# Mutations in an antibody Fv designed against molybdopterin converting factor subunit 1

The target is molybdopterin converting factor, subunit 1, from Bacillota: MSDIKVEVRLFAYLRENRGKVLYTNADTIRKVLDELKISDEDAHIILLNGHDADREHSLKDGDVLSIFPQVGGG

The starting Fv, with heavy (HC) and light (LC) chains each numbered sequentially, is: VH: EVQLVESGGGLVQPGKSLKLSCEASGFTFSSYSMHWVRQAPGRGLESVAYISNDGSITKYADAVKGRFTVSRDNAKNLLFLQMNILKSEDTAMYYCARDDTDGTYWGQGTMVTVSS VL: DIQMTQSPSSLPASLGDRVTINCQASQDIINAVNWYQQKPGKAPKLLIYYADNLADGVPSRFSGSGSGRDSSFTISSLESEDIGSYYCQQDLLSFWTFGPGTKLEIK

Computed backbone of the complex, before any changes:
């Protein structure tokens, strides 16, 4: 369907069973989270090409999405 | 054991071309993005190129855009850097590096000297 | 592009000293900073990843911290084998950028 390719960079425990770097054809950040089964709580900080982004933001070919969980607090 | 071995460096004249290779072993090469990083004599580290695991996404330093091309052959576990229109400022040790979940792995480097 | 700056550029120190090197990114990189040691004639070696994680086999005298734009790297008690250059590197984006380096010398 979409021919886009998005690089997803995962941090901390989000890498468990997923890896550090993934590739997807998803065309919104929400779809990426759904595909990877990452909850909104676990996706604490989301950067699109290094800048804060809304979870409903659209994605285009070559985009880099970085996802950080909240670390600490147990 | 993860190993990366660069080759193809040498002495070349300005304006000429050179192709570097990096042979990977000890891991599933096609699962990892790869980097070329260079270091001019007495200088710091400079990223040159990035290539995604399947080769579909590439990125370059501004200084080499339009002159260098990174590519990979996942069936042969090879990473390449085609360097065209070489300039004296391209003189450097060239390293290939694997990005990893908990670290990076680097080759020993191959030296490129661009001089008349 | 995310630019990385690093201070000091040269750091003479005595054995047993506590040594600190600072790095600053041009934008918020959260904790996506790595630190490398490079000894003369050798490839860079990863010491610290994601601000404060010690790479496998790296002595515990090495440590790091960082959040936002600012990060630091510390050797708690300098040993003669620590001579070399140290680089910070952002790992937020797929295209890496490095700090200009700090040359650590025993005075």
């Amino acid at each position: 369907m979409s021919d886009i390719k998005v690089e997803v960079r995962l941090f901390a425990y989000l890498r468990e069973n997923r890896g550090k770097v993934l590739y997807t054809n998803a065309d919104t950040i929400r779809k990426v989270l759904d595909e990877l089964k990452i909850s909104d709580e676990d996706a604490h900080i989301i950067l699109l090409n290094g800048h804060d982004a809304d979870r409903e933001h659209s994605l285009k070919d070559g985009d880099v999405l970085s996802i950080f969980p909240q670390v600490g607090g147990g | 054991e993860v190993q990366l071995v660069e080759s193809g460096g040498g002495l070349v004249q300005p304006g000429k071309s050179l192709k570097l290779s990096c042979e990977a072993s000890g891991f599933t090469f096609s699962s990892y993005s790869m980097h070329w990083v260079r270091q001019a004599p007495g200088r710091g580290l400079e990223s040159v190129a990035y290539i995604s695991n399947d080769g579909s996404i590439t990125k370059y330093a501004d200084a080499v855009k339009g002159r260098f091309t990174v590519s990979r052959d996942n069936a042969k576990n090879l990473l390449f850097l085609q360097m065209n229109i070489l300039k004296s400022e391209d003189t450097a040790m060239y390293y290939c590096a694997r990005d990893d979940t908990d670290g990076t792995y680097w080759g020993q480097g191959t030296m490129v000297t661009v001089s008349s | 592009d995310i630019q990385m700056t690093q201070s000091p550029s040269s750091l003479p120190a005595s054995l047993g000293d506590r040594v600190t090197i600072n790095c600053q990114a041009s934008q918020d990189i959260i904790n996506a900073v790595n630190w490398y040691q490079q000894k003369p004639g050798k490839a860079p070696k990863l010491l610290i990843y994601y601000a404060d994680n010690l790479a496998d086999g790296v002595p515990s005298r090495f440590s790091g911290s960082g959040s936002g734009r600012d990060s630091s790297f510390t050797i708690s008690s300098l040993e003669s084998e620590d001579i070399g250059s140290y680089y910070c590197q952002q790992d937020l984006l797929s295209f890496w950028t490095f700090g200009p380096g700090t040359k650590l010398e025993i005075k």

Nothing here is measured in the laboratory: all structures are predicted, and each effect is judged from the modelled interface.

(1) The first mutant combines HC N53W/LC S94T. HC Asn53 rests against target Tyr23, while LC Ser94 grazes target Glu7, Arg9 and Val64. The mutant greatly underperforms the starting design in silico and has no reliable binding pose. The bulky indole or the branched threonine may cause crowding, but their effects cannot be separated.

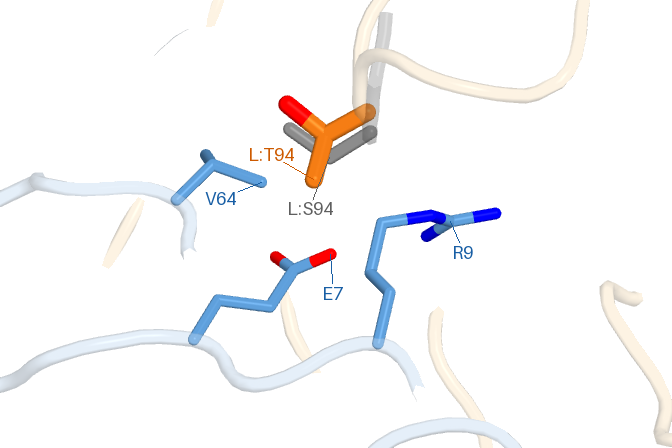
LC S94T, overlaid on the earlier pose, with the old side chain gray, the new one orange, and target Glu7, Arg9 and Val64 blue. Each close-up shows one of several predicted models, with close polar atoms joined by dashes; the text counts only contacts that most of the models share.

(2) LC I30R replaces an isoleucine that lies against target Ile45 and Phe68. In silico it underperforms the starting design, which remains the running best. No dependable pose emerges; a charged side chain probably suits this hydrophobic patch poorly.

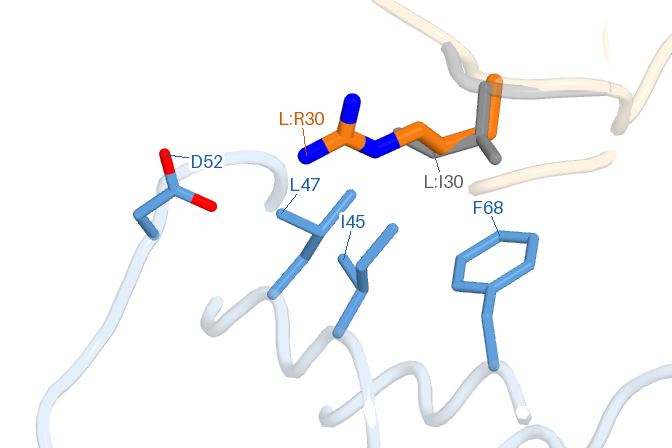
LC I30R with target Ile45, Leu47, Asp52 and Phe68.

(3) HC D99E lengthens a CDR-H3 acid that forms salt bridges with target Arg9 and Lys20. It outperforms the starting design in silico by a wide margin and becomes the running best. HC Glu99 keeps both bridges and also reaches target Val21, while LC Asp91 gives up its bridge to target Arg9. The extra methylene plausibly places the carboxylate better between the two basic residues.

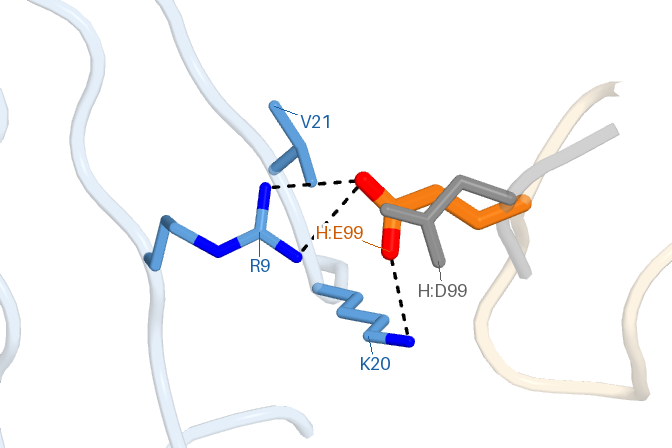
HC D99E with target Arg9, Lys20 and Val21.

(4) LC I29M/S94Q alters two marginal contacts: LC Ile29 brushes target Phe68, and LC Ser94 borders target Glu7, Arg9 and Val64. This mutant heavily underperforms the running best in silico. Its pose is uncertain, so contacts offer no explanation, though either longer side chain could disturb its loop.

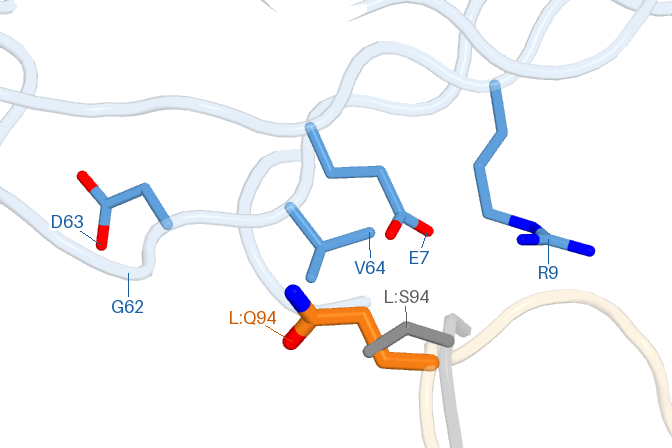
LC S94Q, overlaid on the earlier pose, with target Glu7, Arg9, Gly62, Asp63 and Val64.

(5) HC D100N/LC S94R changes an aspartate in light contact with target Lys20 and the serine beside target Glu7, Arg9 and Val64. The pair underperforms severely in silico and cannot be placed reliably on the target. Both mutations make the binder more positive near basic target residues, a likely liability.

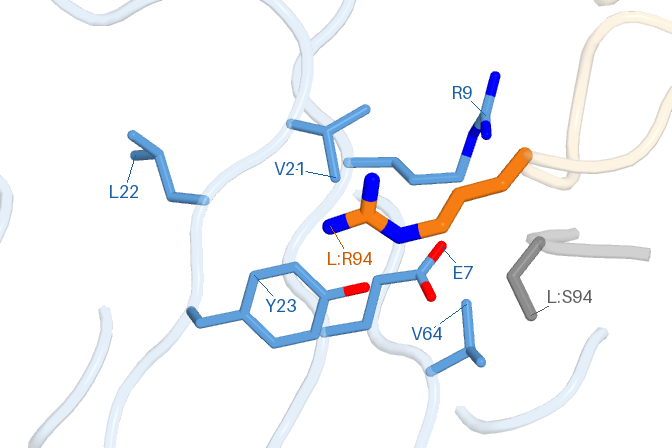
LC S94R with target Glu7, Arg9, Val21, Leu22, Tyr23 and Val64.

(6) HC E99D/G103F shortens the glutamate that engages target Arg9, Lys20 and Val21, and replaces a glycine with no consistent target contact. In silico, the mutant greatly underperforms the running best. HC Asp99 retains both salt bridges but loses target Val21 and sits near the like charge of target Glu7; HC Phe103 gains no lasting contact. Given mutant 3, the shorter acid could account for much of the loss.

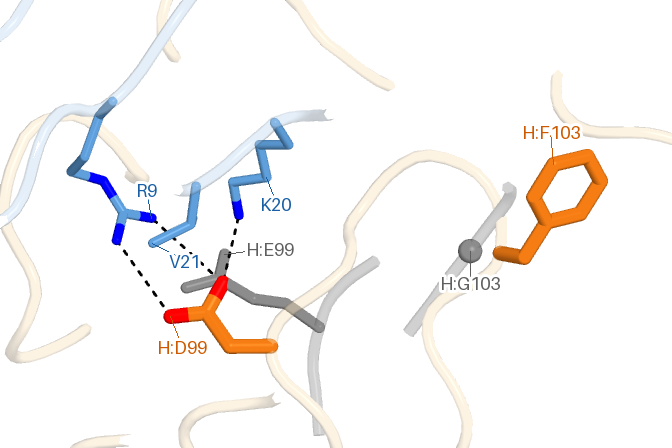
HC E99D/G103F with target Arg9, Lys20 and Val21.

(7) HC S52G removes a small CDR-H2 side chain that leans on target Tyr23. The mutant underperforms in silico. Glycine scarcely reaches the ring, and HC Glu99 loses its contact with target Val21. Reduced packing and a more flexible loop are plausible causes.

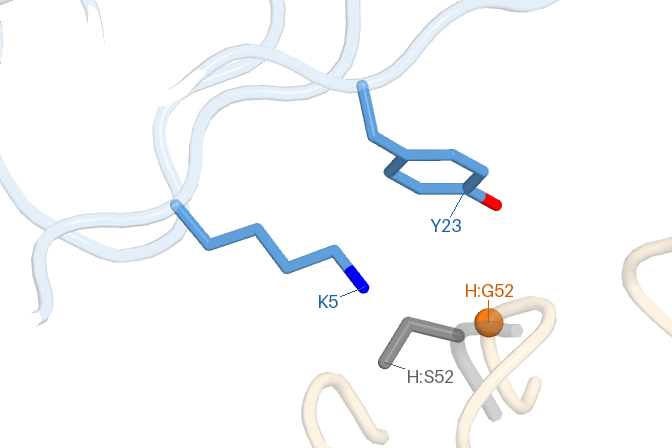
HC S52G with target Lys5 and Tyr23.

(8) HC Y50P/E99N replaces a tyrosine hydrogen-bonded to target Glu7 and Tyr23, along with the glutamate bridging target Arg9 and Lys20. It underperforms by a large margin in silico. The proline makes no persistent contact, and the neutral asparagine only skims the two basic residues. Either set of lost polar interactions could explain the result.

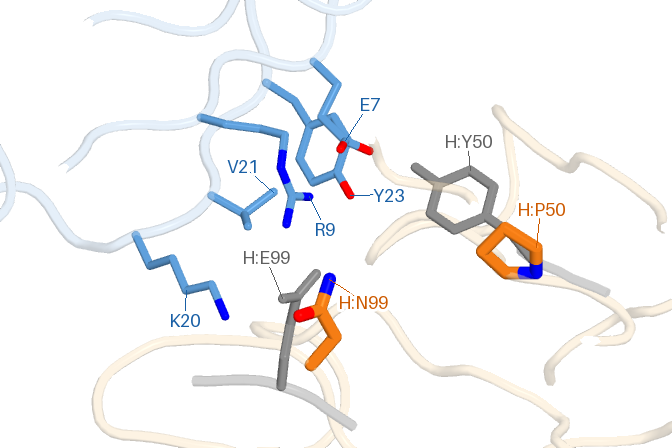
HC Y50P/E99N with target Glu7, Arg9, Lys20, Val21 and Tyr23.

(9) The next mutant is HC N53F/LC N31G. In the running best, HC Asn53 hydrogen-bonds to target Lys5 and contacts target Tyr23, while LC Asn31 grazes target Phe68. The combination strongly underperforms in silico. HC Phe53 touches both of its target neighbours without the hydrogen bond, and LC Gly31 has no regular contact. Losing a polar partner for target Lys5 may matter, although the glycine may also contribute.

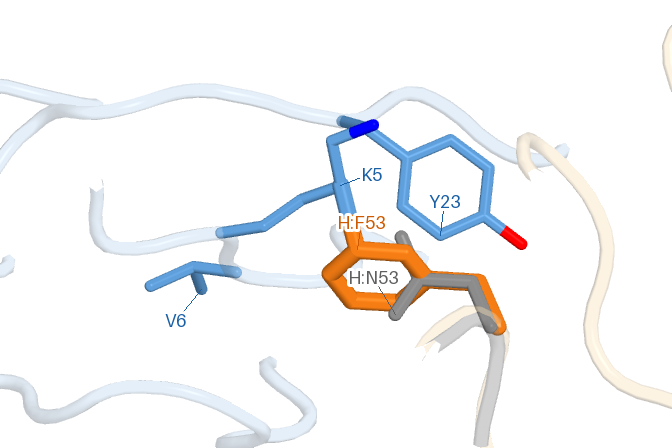
HC N53F, with the old binder overlaid on the new pose, beside target Lys5, Val6 and Tyr23.

(10) HC Y50N/LC L93A shrinks the tyrosine that bonds to target Glu7 and Tyr23 and a leucine that rests on target Asn49. In silico this mutant also underperforms greatly, with no trustworthy pose. The shorter side chains presumably fail to reach their partners, but neither mutation is isolated.

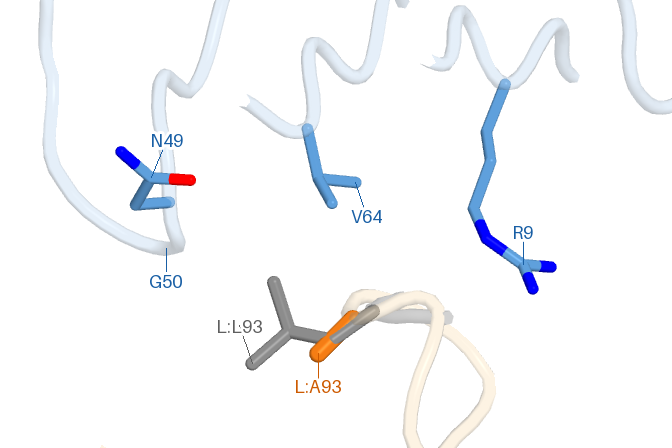
LC L93A with target Arg9, Asn49, Gly50 and Val64.

(11) HC N53D/LC Y49Q changes the asparagine at target Lys5 and Tyr23, plus a framework tyrosine that just reaches target Arg15. The mutant outperforms the running best in silico, and both mutations are carried forward. HC Asp53 forms a salt bridge with target Lys5 and still contacts target Tyr23. LC Gln49 brushes target Lys20, and neighbouring LC Tyr50 gains a hydrogen bond to target Arg15. The new charge pair is a plausible benefit, though the LC rearrangement may share the credit.

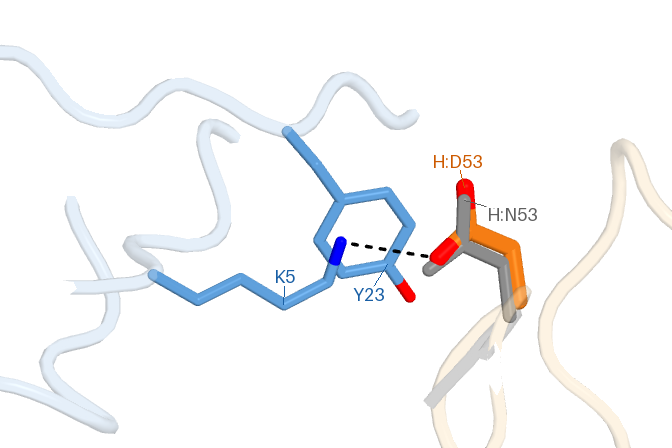
HC N53D with target Lys5 and Tyr23.

(12) HC T101S/LC N31L involves a threonine that contacts target Arg15 and hydrogen-bonds to the target Lys20 backbone, and an asparagine at the edge of target Phe11 and Phe68. Outperforming the running best in silico, this mutant takes its place. HC Ser101 keeps that packing and bond but loses a backbone hydrogen bond to target Arg15, which now bonds to LC Gln49. LC Leu31 settles against target Phe68 and Val71. Fuller coverage of the hydrophobic patch may explain the gain, but neither mutation is tested alone.

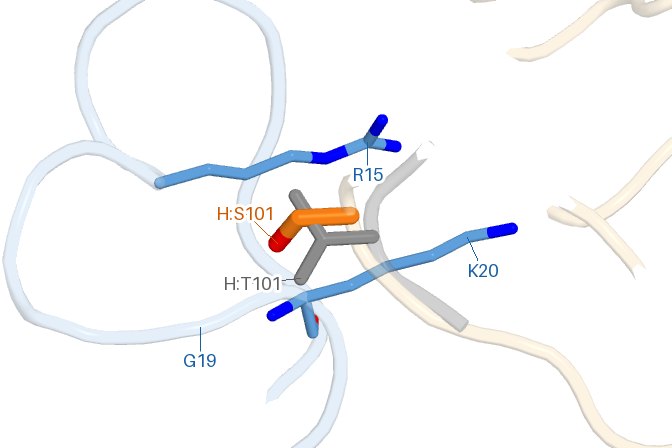
HC T101S with target Arg15, Gly19 and Lys20.

(13) HC D100N neutralizes the aspartate that lightly touches target Lys20. It underperforms the new running best in silico. The contacts are unchanged and do not explain this; weaker long-range attraction to the nearby basic residues is one possibility.

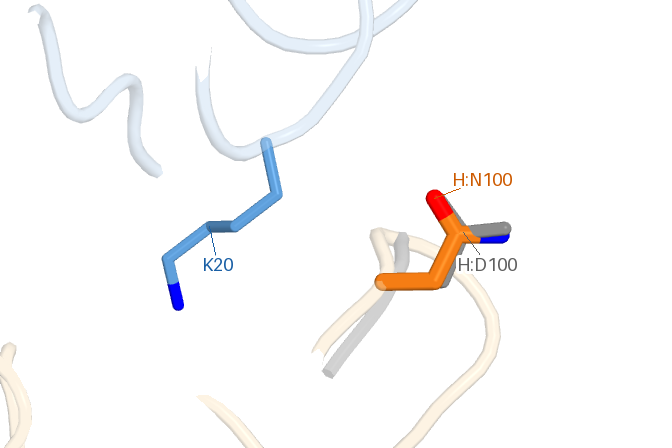
HC D100N with target Lys20.

(14) HC D54L replaces an aspartate that lies against target Lys5 and forms a salt bridge with it. The mutant underperforms sharply in silico. Leucine makes only glancing contact with the lysine, suggesting that this position depends on its charge.

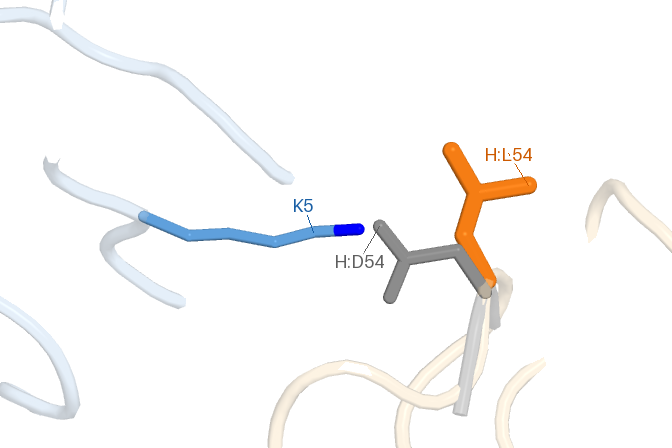
HC D54L with target Lys5.

(15) HC D53I replaces the adjacent aspartate, which pairs with target Lys5 and contacts target Tyr23. In silico, it underperforms the running best by far. Isoleucine preserves the tyrosine contact but not the salt bridge, and HC Ser101 loses its bond to the target Lys20 backbone. Hydrophobic packing alone appears insufficient here, consistent with mutants 1 and 9.

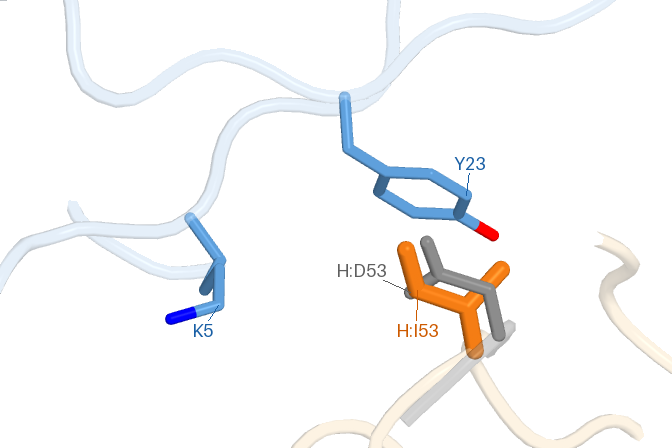
HC D53I with target Lys5 and Tyr23.

(16) HC E99D shortens the glutamate that bridges target Arg9 and Lys20 and lies along target Lys20 and Val21. This single mutation greatly underperforms in silico. Both salt bridges survive, but the packing disappears, as do the contacts of HC Ser101 and LC Gln49 with target Arg15. As in mutants 3 and 6, side-chain length seems to matter even at equal charge.

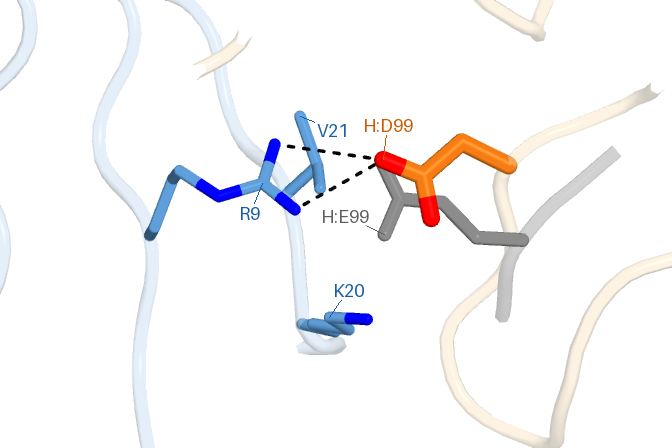
HC E99D with target Arg9, Lys20 and Val21.

The overall best is mutant 12, carrying HC N53D/D99E/T101S and LC N31L/Y49Q. It far outperforms the starting design in silico, and its interface is predicted with confidence.

Its sequence is: VH: EVQLVESGGGLVQPGKSLKLSCEASGFTFSSYSMHWVRQAPGRGLESVAYISDDGSITKYADAVKGRFTVSRDNAKNLLFLQMNILKSEDTAMYYCAREDSDGTYWGQGTMVTVSS VL: DIQMTQSPSSLPASLGDRVTINCQASQDIILAVNWYQQKPGKAPKLLIQYADNLADGVPSRFSGSGSGRDSSFTISSLESEDIGSYYCQQDLLSFWTFGPGTKLEIK

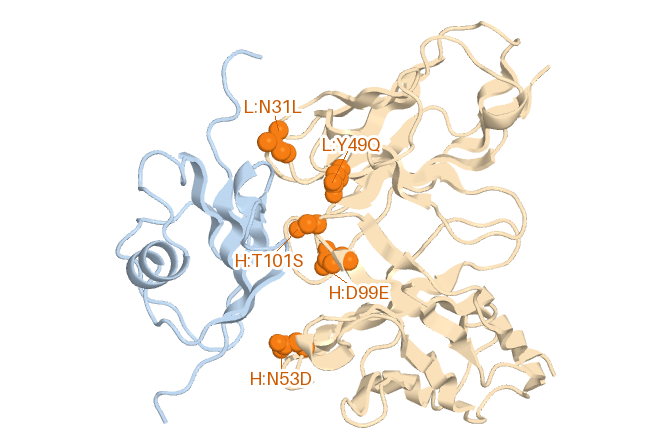
The final complex, with the target pale blue, the binder pale orange and the side chains that differ from the start as orange spheres.

The predictions favor a binder that meets this target's basic residues with acids. The clearest preferences are glutamate rather than aspartate at HC 99, facing target Arg9 and Lys20, and aspartates at HC 53 and 54, facing target Lys5. HC Asp100 is also preferred over its amide. Around target Glu7 and Tyr23, the favored design retains the hydrogen-bonding HC Tyr50 and the small HC Ser52.

On the LC, the predictions favor aliphatic side chains over the patch formed by target Ile45, Leu47, Phe68 and Val71, supplied by LC Ile30, Leu31 and the untested Leu92. They disfavor arginine at LC 30, hydrophobic replacements for the acids at HC 53 and 54, and glycine at HC 52. Enlarging LC Ser94 or shrinking HC Tyr50 also looks unfavorable, although that evidence, like the support for LC Leu31, LC Gln49 and HC Ser101, comes only from double mutants.